The target is a 2'-5' RNA ligase, or possibly one domain of it, from a Gammaproteobacteria bacterium.

Target sequence: MSEIDDKKRYWLWGELDAVSHEMLKKIQLSVNKKLEGPTFDLHLTLSGPFYDISQDRLNRIESFSIKNKQLSIKSSSYQAKDLFFQSLFIEIEKSKELTDLKNQLDHQLGLESELFYPHISLFYGLEEQEKKQLVIDHLPTINEPLILDKISIAEIGEGVESWKILYQYPLIKDLYAFKTIGIGRPI

The binder is a minibinder of 65 residues, which starts as: MSSDEELVFNTSENKPAKTAKVLERRVEGNKTYYKGIDKKTGEVIYIKVVYNKKGKVIGIYEIDQ

The site on the target includes a polar patch (His43, Thr45, His119, Tyr124), exposed hydrophobic side chains (Trp11, Leu83, Phe84, Phe85, Leu126) and acidic loop residues (Glu36, Glu127, Glu158). Every structure and effect described here comes from a computational prediction, and none has been measured. All changes are made in the binder, each time to the best design so far.

## Position 58

Does p.Ile58Val damage binding to the target? It doesn't; predicted binding is stable.

Binder Ile58, in strand 5, only grazes target Phe84, and valine does the same. The methyl group that is removed seems to contribute little. Without a gain, the starting design stays in place.

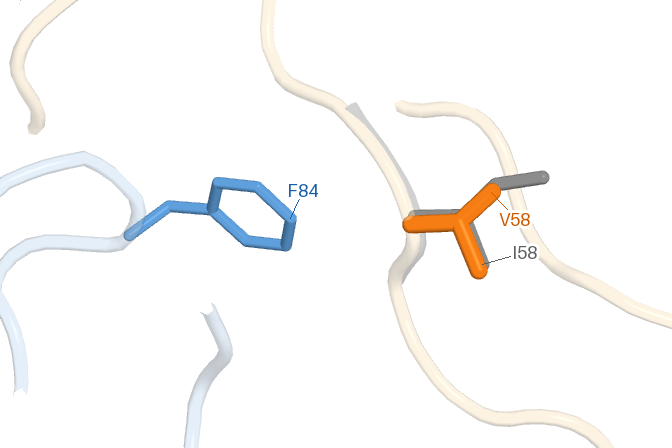
The p.Ile58Val change beside target Phe84, with the old side chain in gray, the new one in orange and target residues in blue. In every panel, a dashed line is a polar contact in that particular model; a bond that most other predictions lack is treated as absent in the text.

## Positions 14, 15, 53 and 58

Does the combination of p.Asn14Gln, p.Lys15Ser, p.Lys53Asp and p.Ile58Trp strengthen or weaken the complex? It strengthens it, according to the prediction.

In the binder's loop, Asn14 rests against target Thr45. The longer Gln14 keeps that contact and adds hydrogen bonds to the backbone of target Thr45 and Tyr117. On strand 5, the broad ring of Trp58 lies against target Glu36, Gly37 and Pro38, and binder Lys56 now also packs against that glutamate.

Ser15 gives up the lysine's packing on target Trp11 and its salt bridge to target Glu114, while loop position 53 makes no lasting contact either way. The new contacts plausibly outweigh the losses, though no single change can be credited. All four are carried forward.

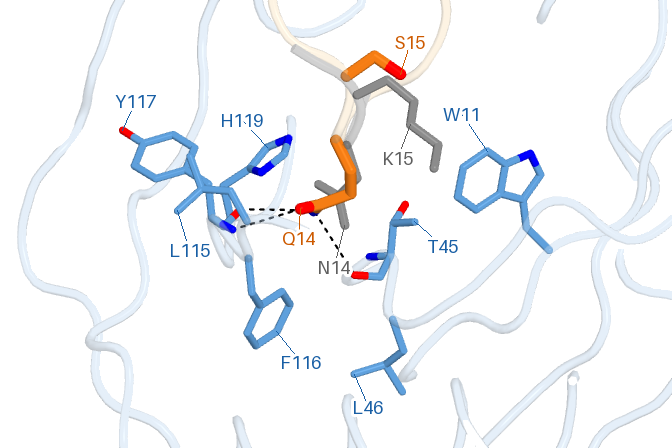
The p.Asn14Gln and p.Lys15Ser changes, with target residues including Trp11, Thr45 and Tyr117.

## Position 14

What does p.Gln14Lys do to complex formation? Complex formation is predicted to be disfavoured.

Binder Lys14 trades the glutamine's hydrogen bonds to target Thr45 and Tyr117 for one to the backbone of target Gly48, along with packing on target Trp11. It also brings a positive charge close to target Lys102. A neutral amide, able both to donate and to accept hydrogen bonds, appears to suit this spot better, and Gln14 stays.

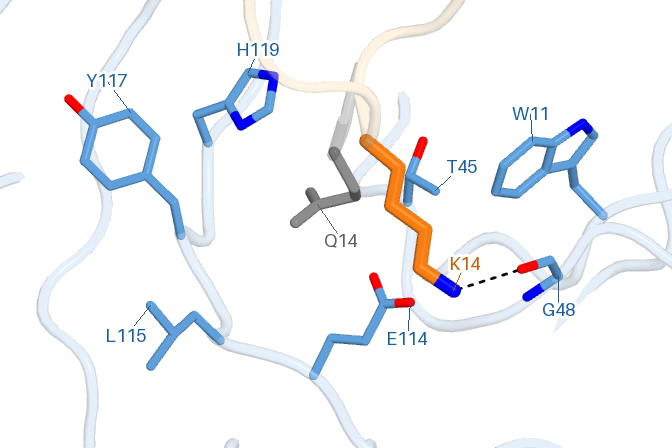
The p.Gln14Lys change, with target residues including Trp11, Thr45, Gly48 and Tyr117.

## Positions 10, 13, 50 and 54

Is binding diminished in the variant carrying p.Asn10Phe, p.Glu13Thr, p.Val50Arg and p.Lys54Tyr? Yes, predicted binding is greatly diminished.

The variant cannot be placed reliably on the target, so only the old contacts can be described. In the binder's loops, Asn10 packs against target Leu83 and Phe85 and bonds to the latter's backbone, Glu13 hydrogen bonds to target His43, Thr45 and Tyr124, and Lys54 forms a salt bridge with target Glu36. Binder Val50, in strand 4, just brushes target Glu158.

Replacing so many polar partners at once probably removes what positions the binder, but the blame cannot be divided. The variant is dropped.

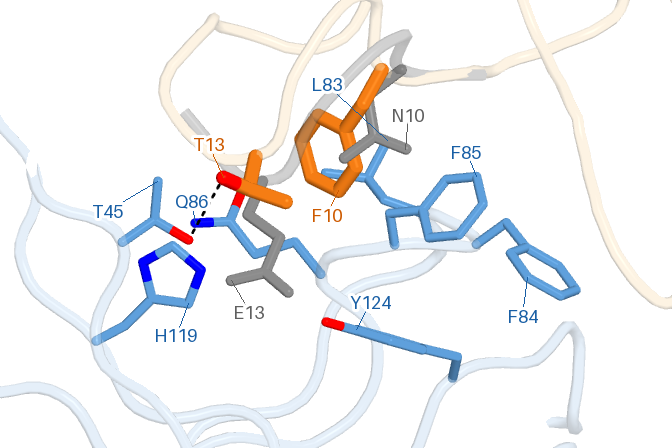
The p.Glu13Thr and p.Asn10Phe changes, with target residues including Thr45, Leu83, Phe85 and Tyr124.

## Position 13

Does p.Glu13Trp damage binding? It does; binding is predicted to suffer.

Binder Trp13 finds plenty to pack against in target Trp11, Thr45, Ile156 and Trp163. However, the glutamate's hydrogen bonds to target His43, Thr45 and Tyr124 disappear, as does its backbone bond to target Gln86. Hydrophobic contact apparently cannot repay the loss of this polar network, so Glu13 is kept.

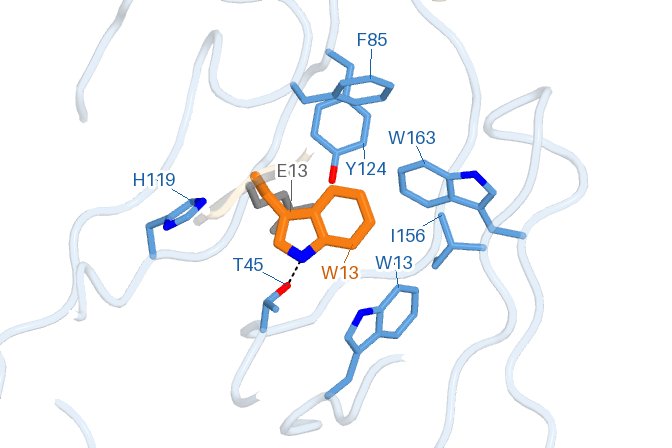
The p.Glu13Trp change, with target residues including Thr45, Tyr124, Ile156 and Trp163.

## Positions 31 and 56

Do p.Lys31Leu and p.Lys56Gly together strengthen or weaken the complex? They weaken the modelled complex considerably.

Binder Lys56, in a loop, packs against target Glu36 and forms a salt bridge with target Glu127. Binder Lys31, in strand 3, lightly touches target Glu158. Neither replacement keeps a stable contact. Losing positive charge beside these acidic loops is a likely cause, and glycine may also loosen the binder's loop. Both lysines stay.

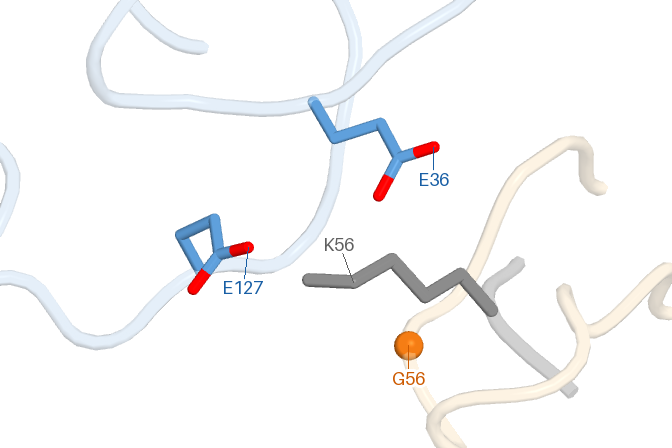
The p.Lys56Gly change, with target Glu36 and Glu127.

## Position 8

What outcome should p.Val8Ala have on complex formation? The prediction is that it is disfavoured.

Binder Val8, in strand 1, makes only glancing contact with target Asp82 and Leu83, and alanine loses it. The following loop changes too: binder Ser12 leaves target Trp11, while binder Gln14 moves against that ring and loses its bond to target Tyr117. Valine, which favours strands, may help hold this loop in position, and it is retained.

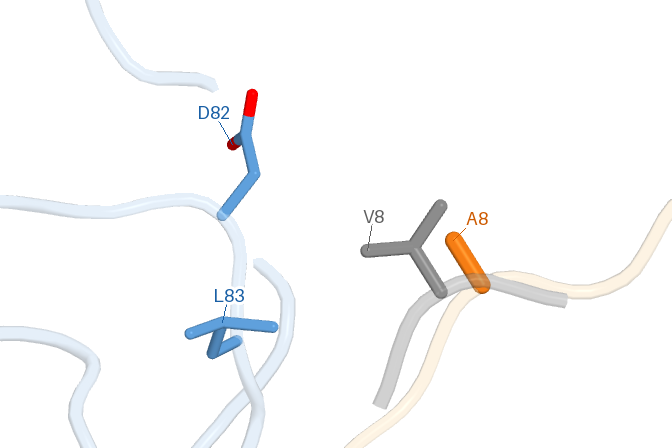
The p.Val8Ala change, with target Asp82 and Leu83.

## Positions 4 and 56

Is binding diminished in the variant with p.Asp4Asn and p.Lys56Arg? Yes, the computed binding is diminished.

Binder position 4, in a loop, has no persistent contact before or after. Arg56 keeps the lysine's packing on target Glu36 and its salt bridge to target Glu127, and adds a salt bridge to target Glu36. These contacts do not explain the decline, which could come from either change. Neither is kept.

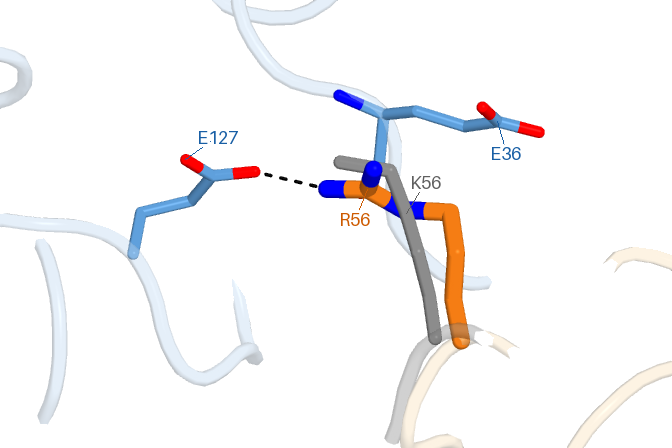
The p.Lys56Arg change, with target Glu36 and Glu127.

## Position 61

Does p.Tyr61Glu damage binding? It doesn't; predicted binding improves.

Binder Tyr61, in strand 5, lies against target Glu158 and hydrogen bonds to the backbone of target Gly159. Glu61 bonds to the backbone of target Glu158 instead. Binder Lys31 and Val50 now pack against target Glu158, with Val50 also reaching target Gly159, although binder Glu13 loses its packing on target His43.

An acid is a surprising fit beside another acid. One reading is that removing the bulky ring lets this target loop settle against the binder's sheet. Glu61 is carried forward.

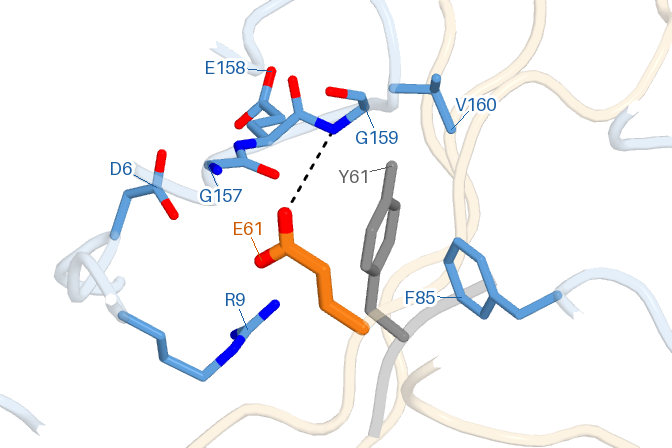
The p.Tyr61Glu change, with target residues including Arg9, Glu158 and Gly159.

## Positions 13 and 64

Do p.Glu13Leu and p.Asp64Phe strengthen or weaken the complex? They are predicted to weaken it sharply.

Binder Leu13 packs against target Trp13, His43, Thr45 and Trp163, but its side chain cannot make the glutamate's hydrogen bonds, which at this stage also include target Ser121. In the binder's terminal loop, Phe64 exchanges a salt bridge with target Lys7 for packing on target Arg9.

Either change may contribute, though the result agrees with the earlier tryptophan variant in suggesting that position 13 needs its polar partners. Both are discarded.

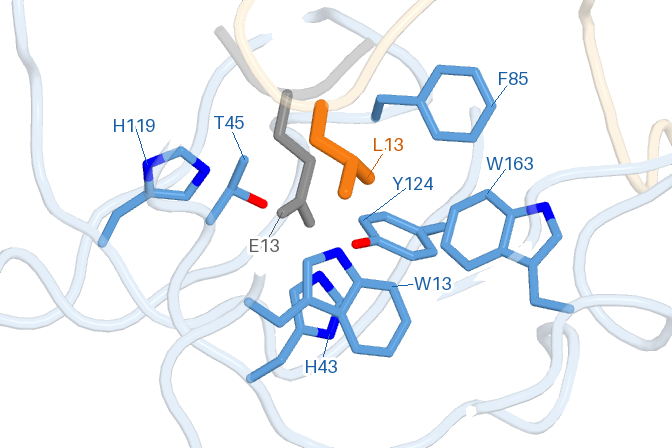
The p.Glu13Leu change, with target residues including Trp13, His43, Thr45 and Trp163.

## Positions 18 and 31

How do p.Lys18Arg and p.Lys31Arg affect complex formation? Complex formation is predicted to be favoured.

Binder position 18, in strand 2, has no steady contact with either side chain. Arg31 packs against target Glu158 and forms a salt bridge with it, just as the lysine does by this stage. Elsewhere, binder Glu13 gains packing on target His43 and Thr45, while binder Glu61 comes close to the like charge of target Glu158.

Arginine's broad charged group may pair better with the carboxylate, but the contacts do not establish this or separate the changes. Both join the best design so far.

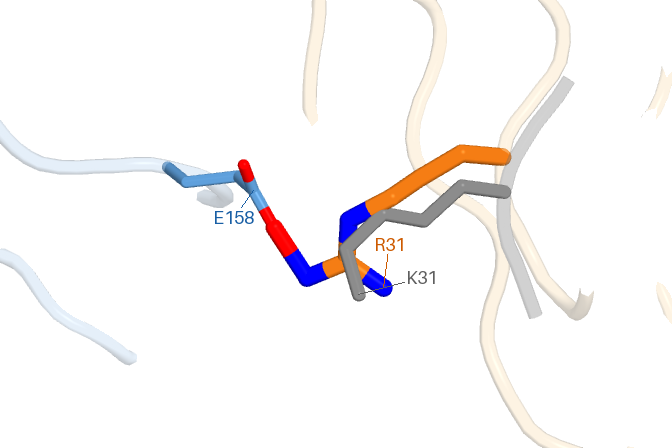
The p.Lys31Arg change, with target Glu158.

## Positions 12 and 31

Is binding diminished in the variant with p.Ser12Leu and p.Arg31Thr? Yes, and the predicted loss is large.

Binder Ser12, in a loop, rests on target Trp11, whereas Leu12 lies against target Phe85, Ile156 and Trp163. Thr31 loses both the packing and the salt bridge with target Glu158. The binder shifts on the target, and its Glu13 gives up hydrogen bonds to target His43 and Thr45, pairing with target Arg9 instead.

The larger leucine may displace the loop, the missing arginine may release the sheet, or both may happen. The variant is set aside.

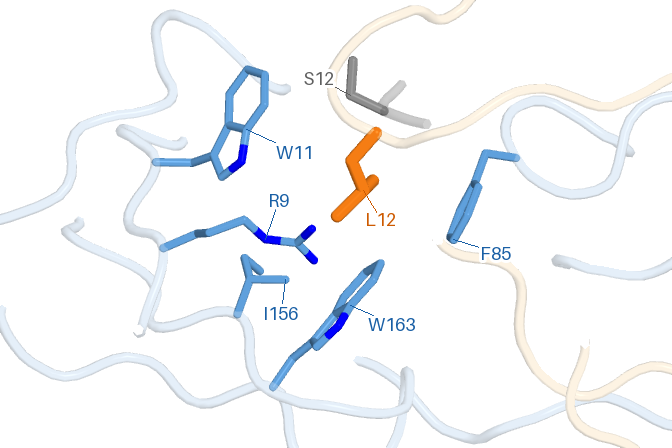
The p.Ser12Leu change, with target residues including Trp11, Phe85, Ile156 and Trp163.

## Position 57

Does p.Val57Met damage binding? It doesn't; binding is expected to stay about the same.

Both side chains pack from a binder loop against target Phe84 and Leu126, and the variant adds contact between binder Ile60 and target Phe85. This hydrophobic patch seems to accept either shape without rewarding the longer one. Val57 remains.

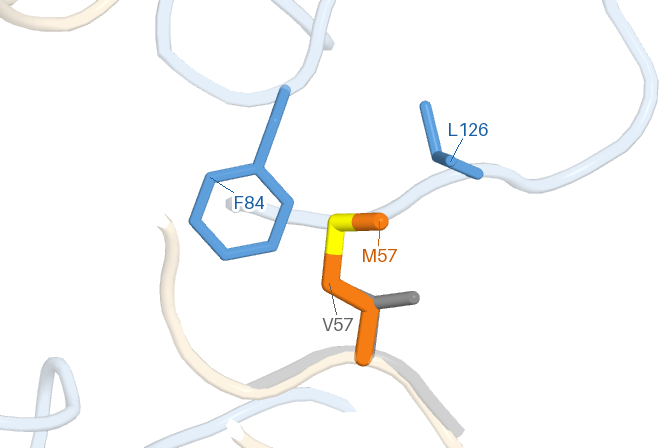
The p.Val57Met change, with target Phe84 and Leu126.

## Position 31

Does p.Arg31Pro strengthen or weaken the complex? It weakens it in the prediction.

Binder Pro31 hardly reaches target Glu158 and cannot form the arginine's salt bridge. Proline also lacks a backbone NH, which may disturb strand 3. New contacts from binder Tyr33 to target Ile4 and from binder Lys48 to target Asp6 apparently do not compensate. The result fits a preference for a long, basic side chain here, and Arg31 stays.

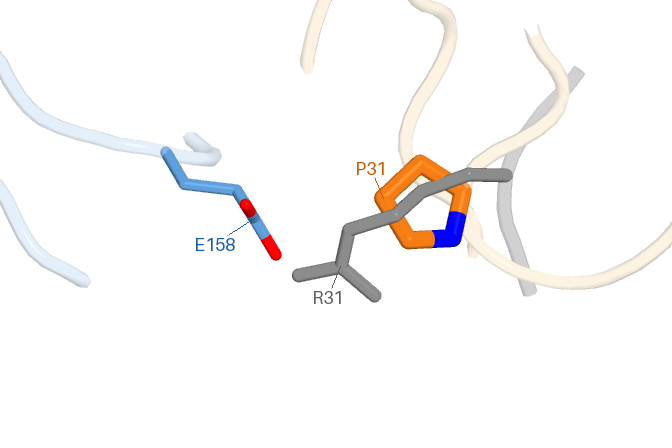
The p.Arg31Pro change, with target Glu158.

## Positions 56 and 59

What do p.Lys56Leu and p.Gly59Ala do to complex formation? They are predicted to disfavour it.

Binder Leu56 preserves packing on target Glu36 but loses the salt bridge to target Glu127. In strand 5, Gly59 skims target Phe84, Gly159 and Val160, and Ala59 no longer reaches the valine. Neighbouring binder Trp58 loses its packing on target Glu36 and its backbone hydrogen bond to target Val160, and binder Arg31 stops packing on target Glu158.

The lost charge could be responsible, as could a methyl group crowding the strand. Neither change is adopted.

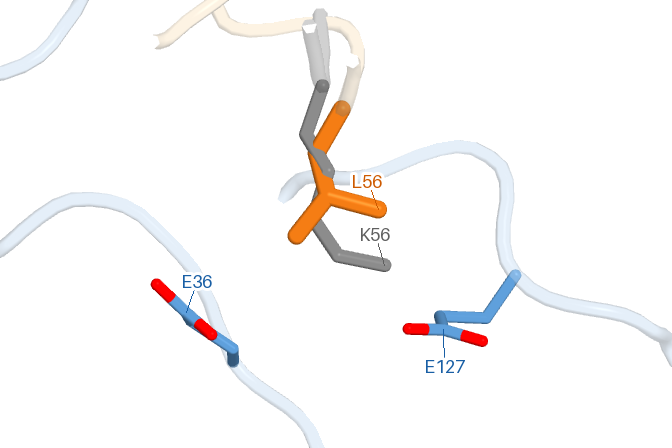
The p.Lys56Leu change, with target Glu36 and Glu127.

## Positions 1, 49, 53 and 58

Is binding diminished in the variant with p.Met1Leu, p.Val49Ile, p.Asp53Lys and p.Trp58Ile? No, predicted binding is essentially undiminished.

Binder positions 1 and 53, in loops, and 49, in strand 4, make no lasting target contact before or after. Ile58 loses the tryptophan's packing on target Glu36, Gly37, Pro38 and Glu161, plus a hydrogen bond to Glu161, yet keeps the backbone bond to target Val160. That backbone pairing may matter more than the ring, unless the other changes mask a loss. The best design so far is unchanged.

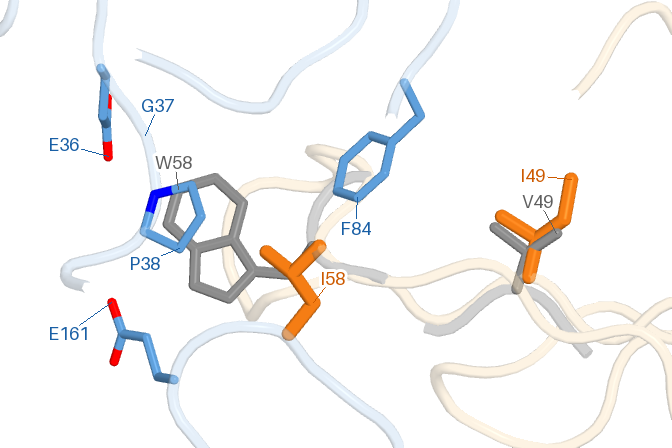
The p.Trp58Ile and p.Val49Ile changes, with target residues including Glu36, Gly37, Pro38 and Glu161.

The best design overall carries p.Asn14Gln, p.Lys15Ser, p.Lys18Arg, p.Lys31Arg, p.Lys53Asp, p.Ile58Trp and p.Tyr61Glu. Its interface is modelled with confidence, and it is predicted to bind far better than the starting design.

Final sequence: MSSDEELVFNTSEQSPARTAKVLERRVEGNRTYYKGIDKKTGEVIYIKVVYNDKGKVWGIEEIDQ

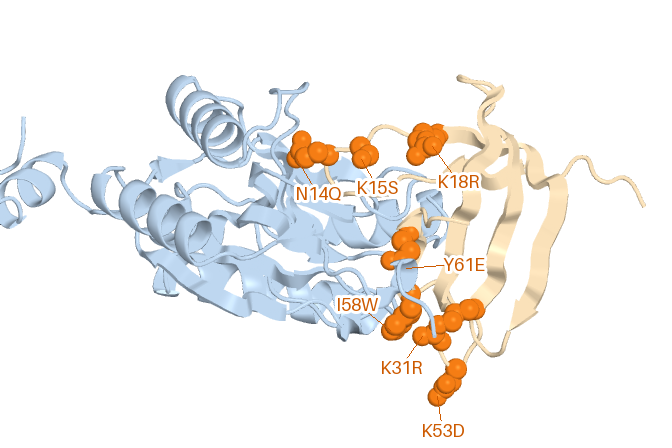
The whole final complex, with the target in pale blue, the binder in pale orange and side chains that differ from the start as orange spheres.

The predictions favour a binder with a polar loop at the target's polar patch. Binder position 13 suits glutamate, bonded to target His43, Thr45 and Tyr124, and position 14 suits glutamine, which reaches the backbone of target Tyr117. The best design also keeps Val8 ahead of that loop, Asn10 against target Phe85 and a small Ser12 against target Trp11.

Facing the target's acidic loops, the favoured side chains are long and basic: Arg31 and Lys48 at target Glu158, Lys54 at target Glu36 and Lys56 at target Glu127. Binder Val57 and Ile60 cover target Phe84, with methionine tolerated at 57. Position 58 accepts more than one hydrophobic side chain and pairs through its backbone with target Val160. At 61, glutamate is preferred to tyrosine, and in the final model it forms a salt bridge with target Arg9.

The predictions argue against hydrophobic replacements at 13, lysine at 14, alanine at 8 and proline at 31. On the less direct evidence of combined changes, they also discourage removing the positive charge at 56 or adding bulk at 12 and 59.